# Substitutions in a nanobody against an Fe-S hydro-lyase domain

The target is the tartrate dehydratase beta-type catalytic domain of an Fe-S hydro-lyase from an Actinomycetota bacterium.

Target sequence: MKKLKLAADKDIRSLTAGEWIELDGELIVMRDAAHKRLFSSSDPASELPISLKEKIIFYAGPTSGFVNGKGVIGPTTSARMDRYVEPMLKLGVKGFLGKGPRGKQLNRLMADNKAVYFVTAGGAAALLSKYVKEVKVLAYEDLGPEAVLSVCVEGFPAMVATDSQGRSIFEISSS

The binder is a nanobody, and both chains are numbered sequentially, without an antibody scheme.

Starting nanobody: QVQLQESGGGLVQAGGSLRLSCAASGNITFTEFAGWYRQAPGKEREFVAAILFFGSTQYADSVKGRFTISRDNAKNTVYLQMNSLKPEDTAVYYCASNNLRYWGQGTQVTVSS

Here is the predicted structure of the unmutated complex.
Amino acid sequence: MKKLKLAADKDIRSLTAGEWIELDGELIVMRDAAHKRLFSSSDPASELPISLKEKIIFYAGPTSGFVNGKGVIGPTTSARMDRYVEPMLKLGVKGFLGKGPRGKQLNRLMADNKAVYFVTAGGAAALLSKYVKEVKVLAYEDLGPEAVLSVCVEGFPAMVATDSQGRSIFEISSS
Amino acid sequence: QVQLQESGGGLVQAGGSLRLSCAASGNITFTEFAGWYRQAPGKEREFVAAILFFGSTQYADSVKGRFTISRDNAKNTVYLQMNSLKPEDTAVYYCASNNLRYWGQGTQVTVSS
């Protein structure tokens, strides 16, 4: 199995749709309300206390069992954030992790920006929690479960859903 | 050498059910990924359903709630249970293995109105 070290390995462009990988490093957890607030600000590039350049956005949030940096982070339906993909790419985001098919524009956006969409290999939040090693609140703490989080993962299983050439497990183009 | 073999297609009336099977042989397994795709006449091949390493399932919106993908690793076989079939489900159905490199020959499903 191919291991991608997010902090040290920037060559996500070699990944191919359908490939199973393990993610090591930092994921930036954001869902609906966090995206809306970020892109309603006058300057999204300086809105957060960290740069989103070269980051991977994880469409997820804590479950009701999440307590004091220990607990479960589960993926959410990622297509609801489709409208924010292009603005995120303009901020330098290199990848997205979530669940479910996306709109057809996503494949073109991944190709045009050499970015990658991953899906989680398991759906149960409890199963995924064993790969999460540290959780920190980065911003928007008043949004509660939709606060922006930094999540450190080790061996986090994912599949390449759309690669940097726009090939997708969810949509097979004719050739 | 045929390494993925679909079966279970046929003609069925709208509202009916079919169960497709896909058996893998040789070095091909479904443990990391198994997928079902379909192609209607004059259309591109489209995603139907997938089952991933830890049992996560993914469905196209058009089949969600009607189709169920499952896997039997001991038999190296993936299944697609298709319920409440509609004429729009008429297509050749293909199974695919890891990273979409291996594909079956396809099985025809025809849903009459």
């Amino acid at each position: 199995m191919k291991k991608l070290k997010l902090a040290a390995d920037k060559d996500i462009r070699s990944l191919t749709a359908g490939e199973w990988i393990e993610l090591d490093g930092e994921l930036i957890v954001m869902r609906d309300a966090a995206h809306k607030r970020l892109f309603s600000s006058s300057d999204p590039a300086s809105e957060l206390p960290i740069s989103l350049k070269e980051k991977i956005i994880f469409y997820a949030g804590p479950t009701s069992g999440f307590v004091n940096g220990k607990g479960v982070i589960g993926p959410t339906t990622s297509a609801r954030m489709d409208r924010y993909v292009e603005p995120m790419l303009k901020l330098g985001v290199k990848g997205f992790l979530g669940k479910g098919p996306r709109g057809k524009q996503l494949n073109r956006l991944m190709a045009d920006n050499k970015a990658v969409y991953f899906v989680t290999a398991g759906g149960a939040a409890a199963l995924l929690s064993k790969y999460v090693k540290e959780v920190k609140v980065l911003a928007y703490e008043d949004l509660g479960p939709e606060a922006v989080l930094s999540v450190c993962v080790e061996g986090f299983p994912a599949m390449v859903a759309t690669d940097s050439q726009g090939r997708s497990i969810f949509e097979i183009s004719s050739s | 050498q045929v390494q993925l073999q679909e079966s279970g297609g046929g003609l069925v009336q709208a509202g009916g059910s079919l169960r497709l099977s896909c058996a893998a042989s040789g070095n091909i397994t479904f443990t990391e990924f198994a997928g079902w795709y379909r192609q209607a006449p004059g259309k591109e091949r489209e995603f139907v359903a997938a089952i991933l390493f830890f049992g996560s399932t993914q469905y196209a919106d058009s089949v969600k709630g009607r189709f169920t993908i499952s896997r039997d690793n001991a038999k190296n076989t993936v299944y697609l249970q298709m319920n409440s079939l509609k004429p729009e489900d008429t297509a050749v159905y293909y199974c695919a293995s890891n990273n979409l490199r291996y594909w079956g020959q396809g099985t025809q499903v025809t849903v009459s109105s």

The target site combines strand residues (W20, V119, P157 to M159), loops (K99 to P101, T120 to G122, S168 to S173) and helical residues (K104, L127, L128). All structures and binding outcomes here come from computation, and none has been measured.

## F33M/F54W

The first candidate replaces phenylalanines in CDR1 and CDR2. The starting nanobody cannot be placed reliably on the target, so neither has known contacts. With F33M/F54W, the binder's predicted hold loosens. This candidate cannot be placed either, leaving the loss unexplained and the start as the running best.

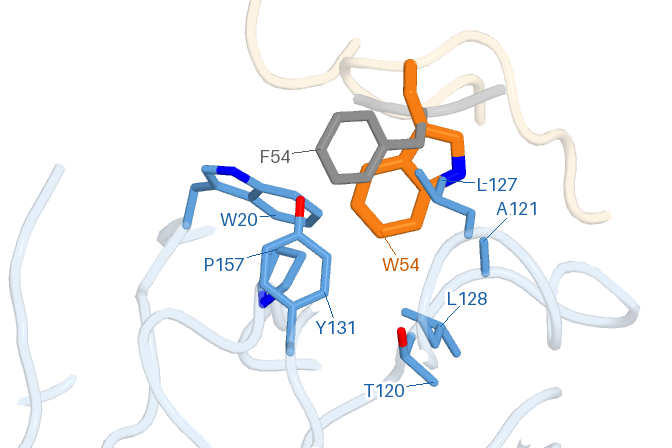
F54W near target W20, A121, L127 and P157, with the old side chain gray, the new one orange and target residues blue. The close-ups each come from a single predicted structure, whose polar contacts are dashed; the description keeps to bonds found in a majority of the models.

## L52M/Q58E

Both residues lie in CDR2, again without known contacts. The L52M/Q58E variant is predicted to be better able to bind, and becomes the running best.

A defined pose appears. M52 rests against target A121, while E58 hydrogen-bonds to the backbone of target G100 and touches G100 and F170. That bond may help anchor CDR2, although this candidate cannot separate the two substitutions.

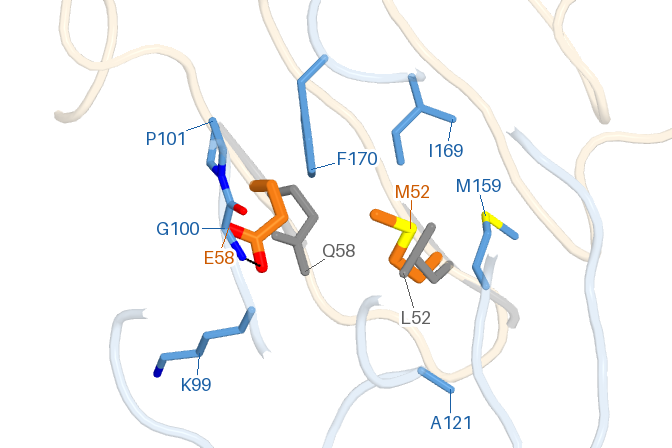
L52M/Q58E near target K99, G100, A121 and F170.

## M52H/S56L

In CDR2, M52 touches target A121 and S56 touches target G122. M52H/S56L may render the binder far less potent, the model predicts. The pose becomes uncertain. A polar ring at 52 or a bulkier residue at 56 could fit poorly against this loop of small residues.

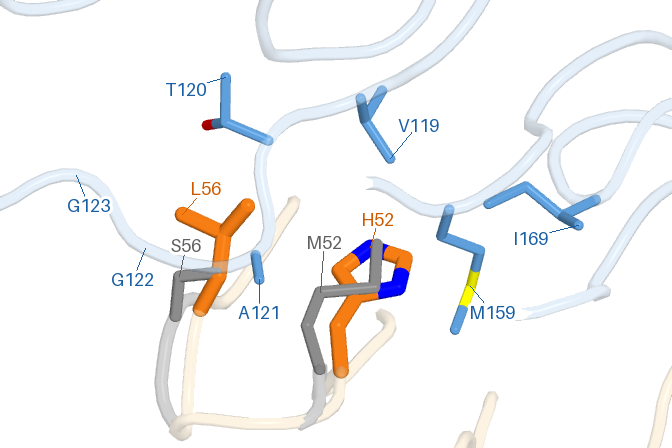
M52H/S56L near target T120, A121 and G122.

## E58W/N98D

E58 bonds to the target's G100 backbone, and N98 in CDR3 grazes target G18. Predicted status of E58W/N98D: affinity greatly diminished versus the running best. No reliable pose remains. Tryptophan cannot accept a hydrogen bond as glutamate does, but the new charge at 98 may also contribute.

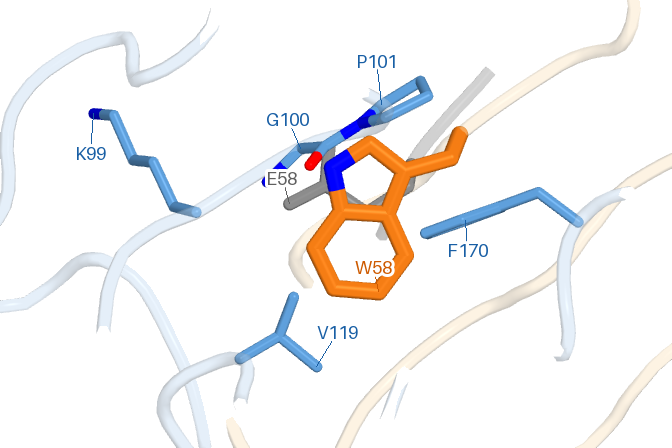
E58W near target K99, G100, P101 and F170.

## F53W/Y59F

F53 in CDR2 lies against target W20, and nearby Y59 brushes target P101. The binder is changed by F53W/Y59F, with essentially no net effect on predicted binding, so the running best stands.

W53 reaches target T120, A121 and P157 as well as W20, while F59 still brushes P101. However, binder F54 loses its backbone hydrogen bond with target A121, and S56 moves from target G122 to A121. Gains and losses may cancel.

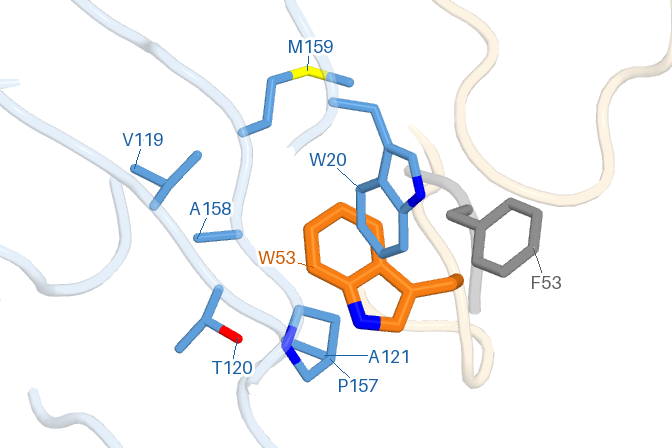
F53W near target W20, T120, A121 and P157.

## E32D/F54L

E32 in CDR1 touches target W20. F54 contacts target A121, L127 and P157, besides making its backbone bond. E32D/F54L is expected to leave affinity about intact, and is not carried forward.

The shorter D32 has no lasting contact, and framework W103 loses target I172. L54 gives up P157 but keeps A121, L127 and the bond, suggesting that a smaller hydrophobic residue can serve here.

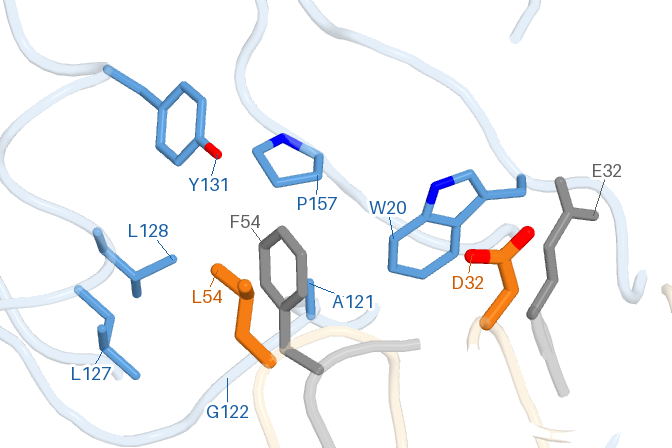
E32D/F54L near target W20, A121, L127 and P157.

## F33Y/N99E

Binder F33 sits against target M159 and I169, while N99 in CDR3 hydrogen-bonds to the backbone of target E19. With F33Y/N99E, the modelled hold loosens, and placement becomes unreliable. A hydroxyl may be unwelcome on that nonpolar patch, or the new carboxylate may be repelled by E19.

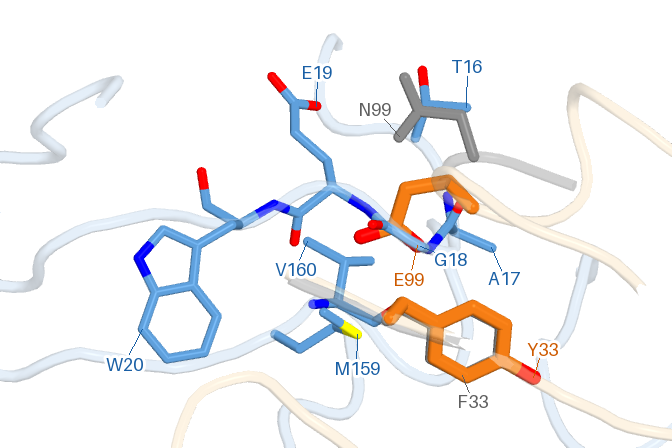
F33Y/N99E overlaid on the running best's pose, near target E19, W20 and M159.

## E32R/N99Y

This candidate changes E32, which touches target W20, and N99, which bonds to target E19. The E32R/N99Y variant is predicted to be less able to bind. It has no dependable pose. Both replacements are larger and one reverses a charge, so either could disturb the fit.

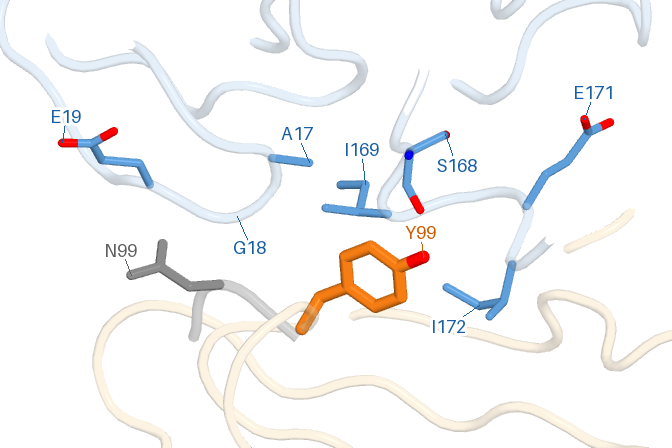
N99Y overlaid on the running best's pose, near target A17, G18 and E19.

## S56N/E58S

Binder S56 touches target G122, and E58 contacts target G100 and F170. By prediction, S56N/E58S may render the binder far less potent. The model cannot settle on a pose. Serine probably lacks the reach of E58, while asparagine may crowd G122.

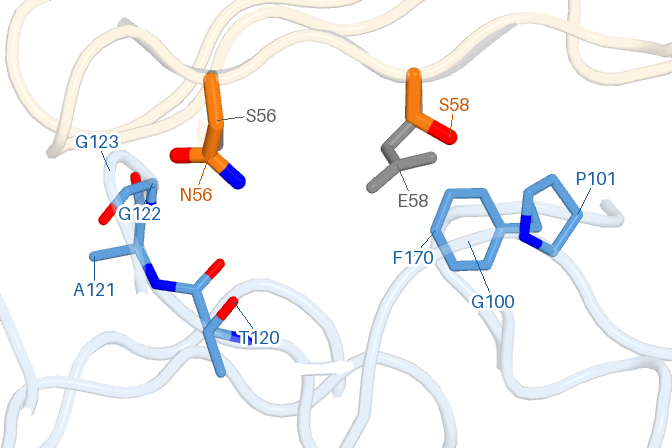
S56N/E58S overlaid on the running best's pose, near target G100, G122 and F170.

## E58D

This single substitution shortens the side chain bonded to target G100 while preserving its charge. Computed status of E58D: affinity diminished versus the running best. D58 touches target K99 and G100 but loses the hydrogen bond and the F170 contact. Charge alone appears insufficient.

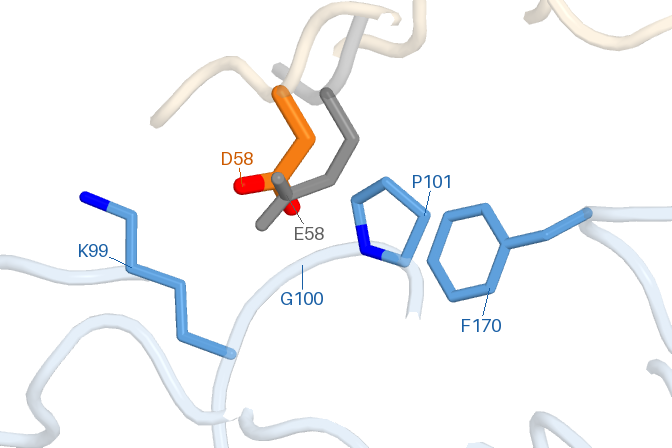
E58D near target K99, G100 and F170.

## F53L/G55F

In CDR2, F53 meets target W20, whereas G55 has no persistent contact. The change F53L/G55F brings about no net effect on predicted binding, and the running best stays.

L53 keeps W20, and F55 finds no steady partner. Binder E32 gains a backbone hydrogen bond with W20, but the F54 bond to target A121 disappears, as do the S56 contact with G122 and E58's packing against G100. Position 53 seems to accept hydrophobic residues of varied size.

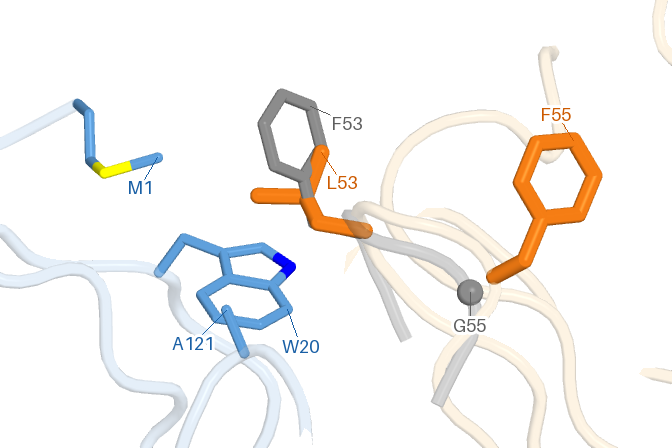
F53L/G55F near target M1, W20 and A121.

## E58Q

Restoring glutamine keeps the length of E58, the partner of target G100 and F170, but removes its charge. E58Q is expected to lower affinity, and the pose is no longer dependable. Together with E58D, this suggests that both reach and charge matter, perhaps because a carboxylate accepts hydrogen bonds more strongly than an amide.

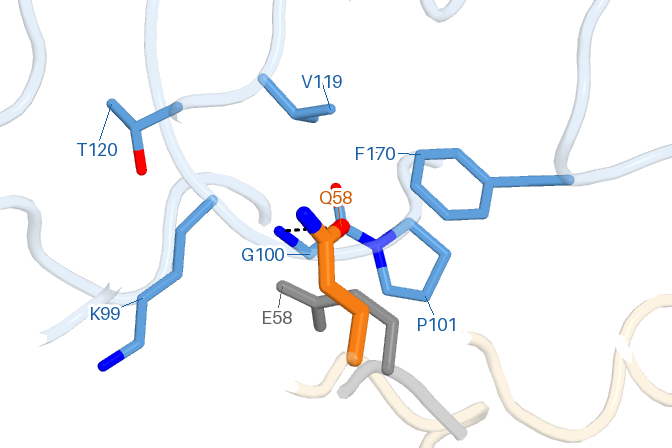
E58Q near target K99, G100 and F170.

## L100F

Binder L100 in CDR3 rests against target I169. With L100F, the predicted hold tightens greatly, giving a new running best. F100 keeps I169 and also reaches target I172. The broad ring probably covers more of this nonpolar surface, and here the gain belongs to one substitution.

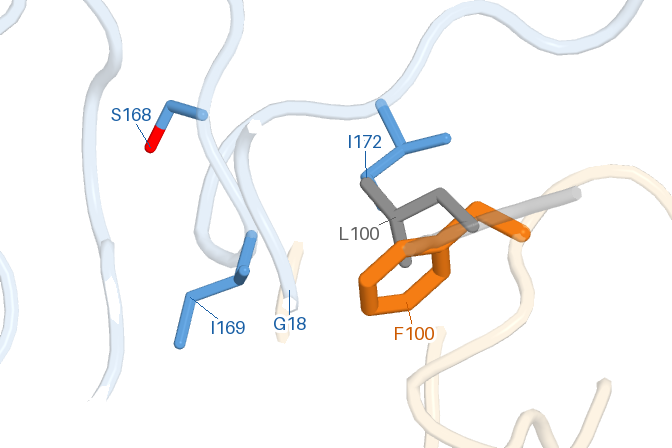
L100F near target I169 and I172.

## M52L/N99K

In the running best, M52 only skims target V119, T120, A121 and F170, and N99 has no stable contact. The M52L/N99K variant is predicted to be better able to bind, and is carried forward.

L52 merely grazes V119 and binder K99 has no steady partner, but the pose shifts. In the framework, Y37 meets target F170 and E44 forms a salt bridge with target K104. F53 gains target T120, while F54 loses its backbone bond and F100 loses target I169. The benefit seems to come from repositioning, and cannot be assigned to either substitution.

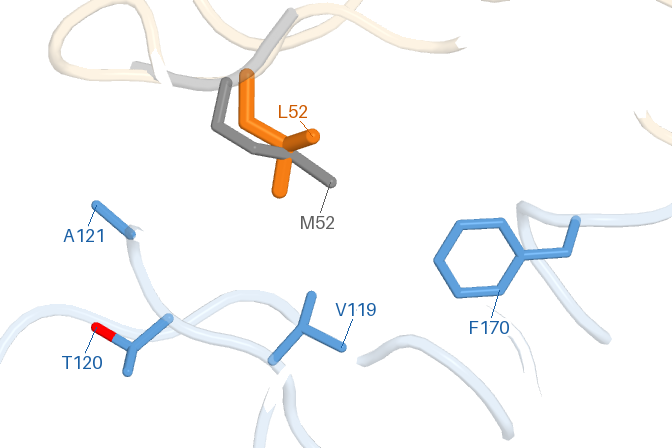
M52L near target V119, T120, A121 and F170.

## F54P/N98E

F54 lies against target A121, L127 and P157. N98 now bonds to the backbone of target G18 and touches G18 and M159. F54P/N98E may render the binder far less potent, according to the model, and no reliable pose survives. Proline could distort CDR2, or glutamate could spoil the G18 bond.

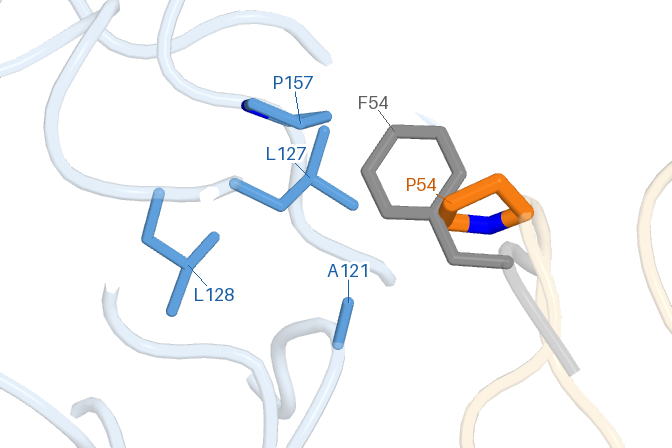
F54P near target A121, L127 and P157.

## The resulting design

The overall best carries Q58E/N99K/L100F, with position 52 back at leucine. It is predicted to bind far better than the start, through a confidently modelled interface.

Final nanobody: QVQLQESGGGLVQAGGSLRLSCAASGNITFTEFAGWYRQAPGKEREFVAAILFFGSTEYADSVKGRFTISRDNAKNTVYLQMNSLKPEDTAVYYCASNKFRYWGQGTQVTVSS

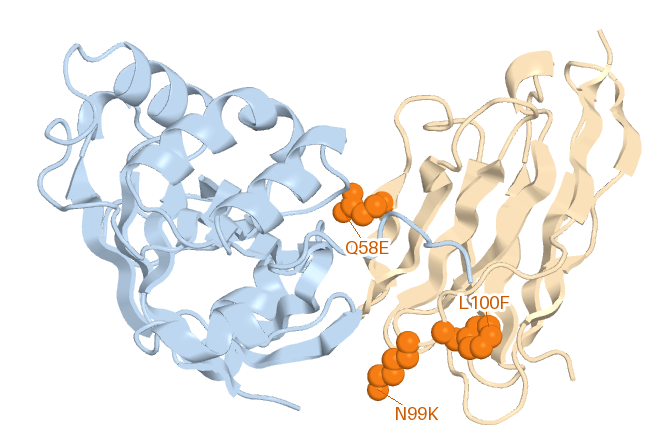
The final complex, with the target pale blue, the binder pale orange and side chains that differ from the start as orange spheres.

## What this target wants

The predictions favor hydrophobic coverage. Binder F53 and F54 cover target W20, A121, L127 and P157, and leucine appears tolerable at either position. F33 meets target M159 and I169, while framework Y37, F47 and W103 spread over target P101, F170 and I172. Phenylalanine is favored over leucine at binder position 100, although it is not a principal contact in the final pose.

Among polar residues, the predictions favor glutamate at 58, beside target K99 and G100, even though its hydrogen bond does not persist in the final model. Binder N98, R101 and Y37 supply hydrogen bonds to the target backbone, and E44 pairs with target K104.

They argue most clearly against shortening or neutralizing E58. Larger residues at 56, acids at 98, histidine at 52, proline at 54 and replacements for F33 also look unfavorable, but each appears only in paired substitutions, so those cautions are less certain.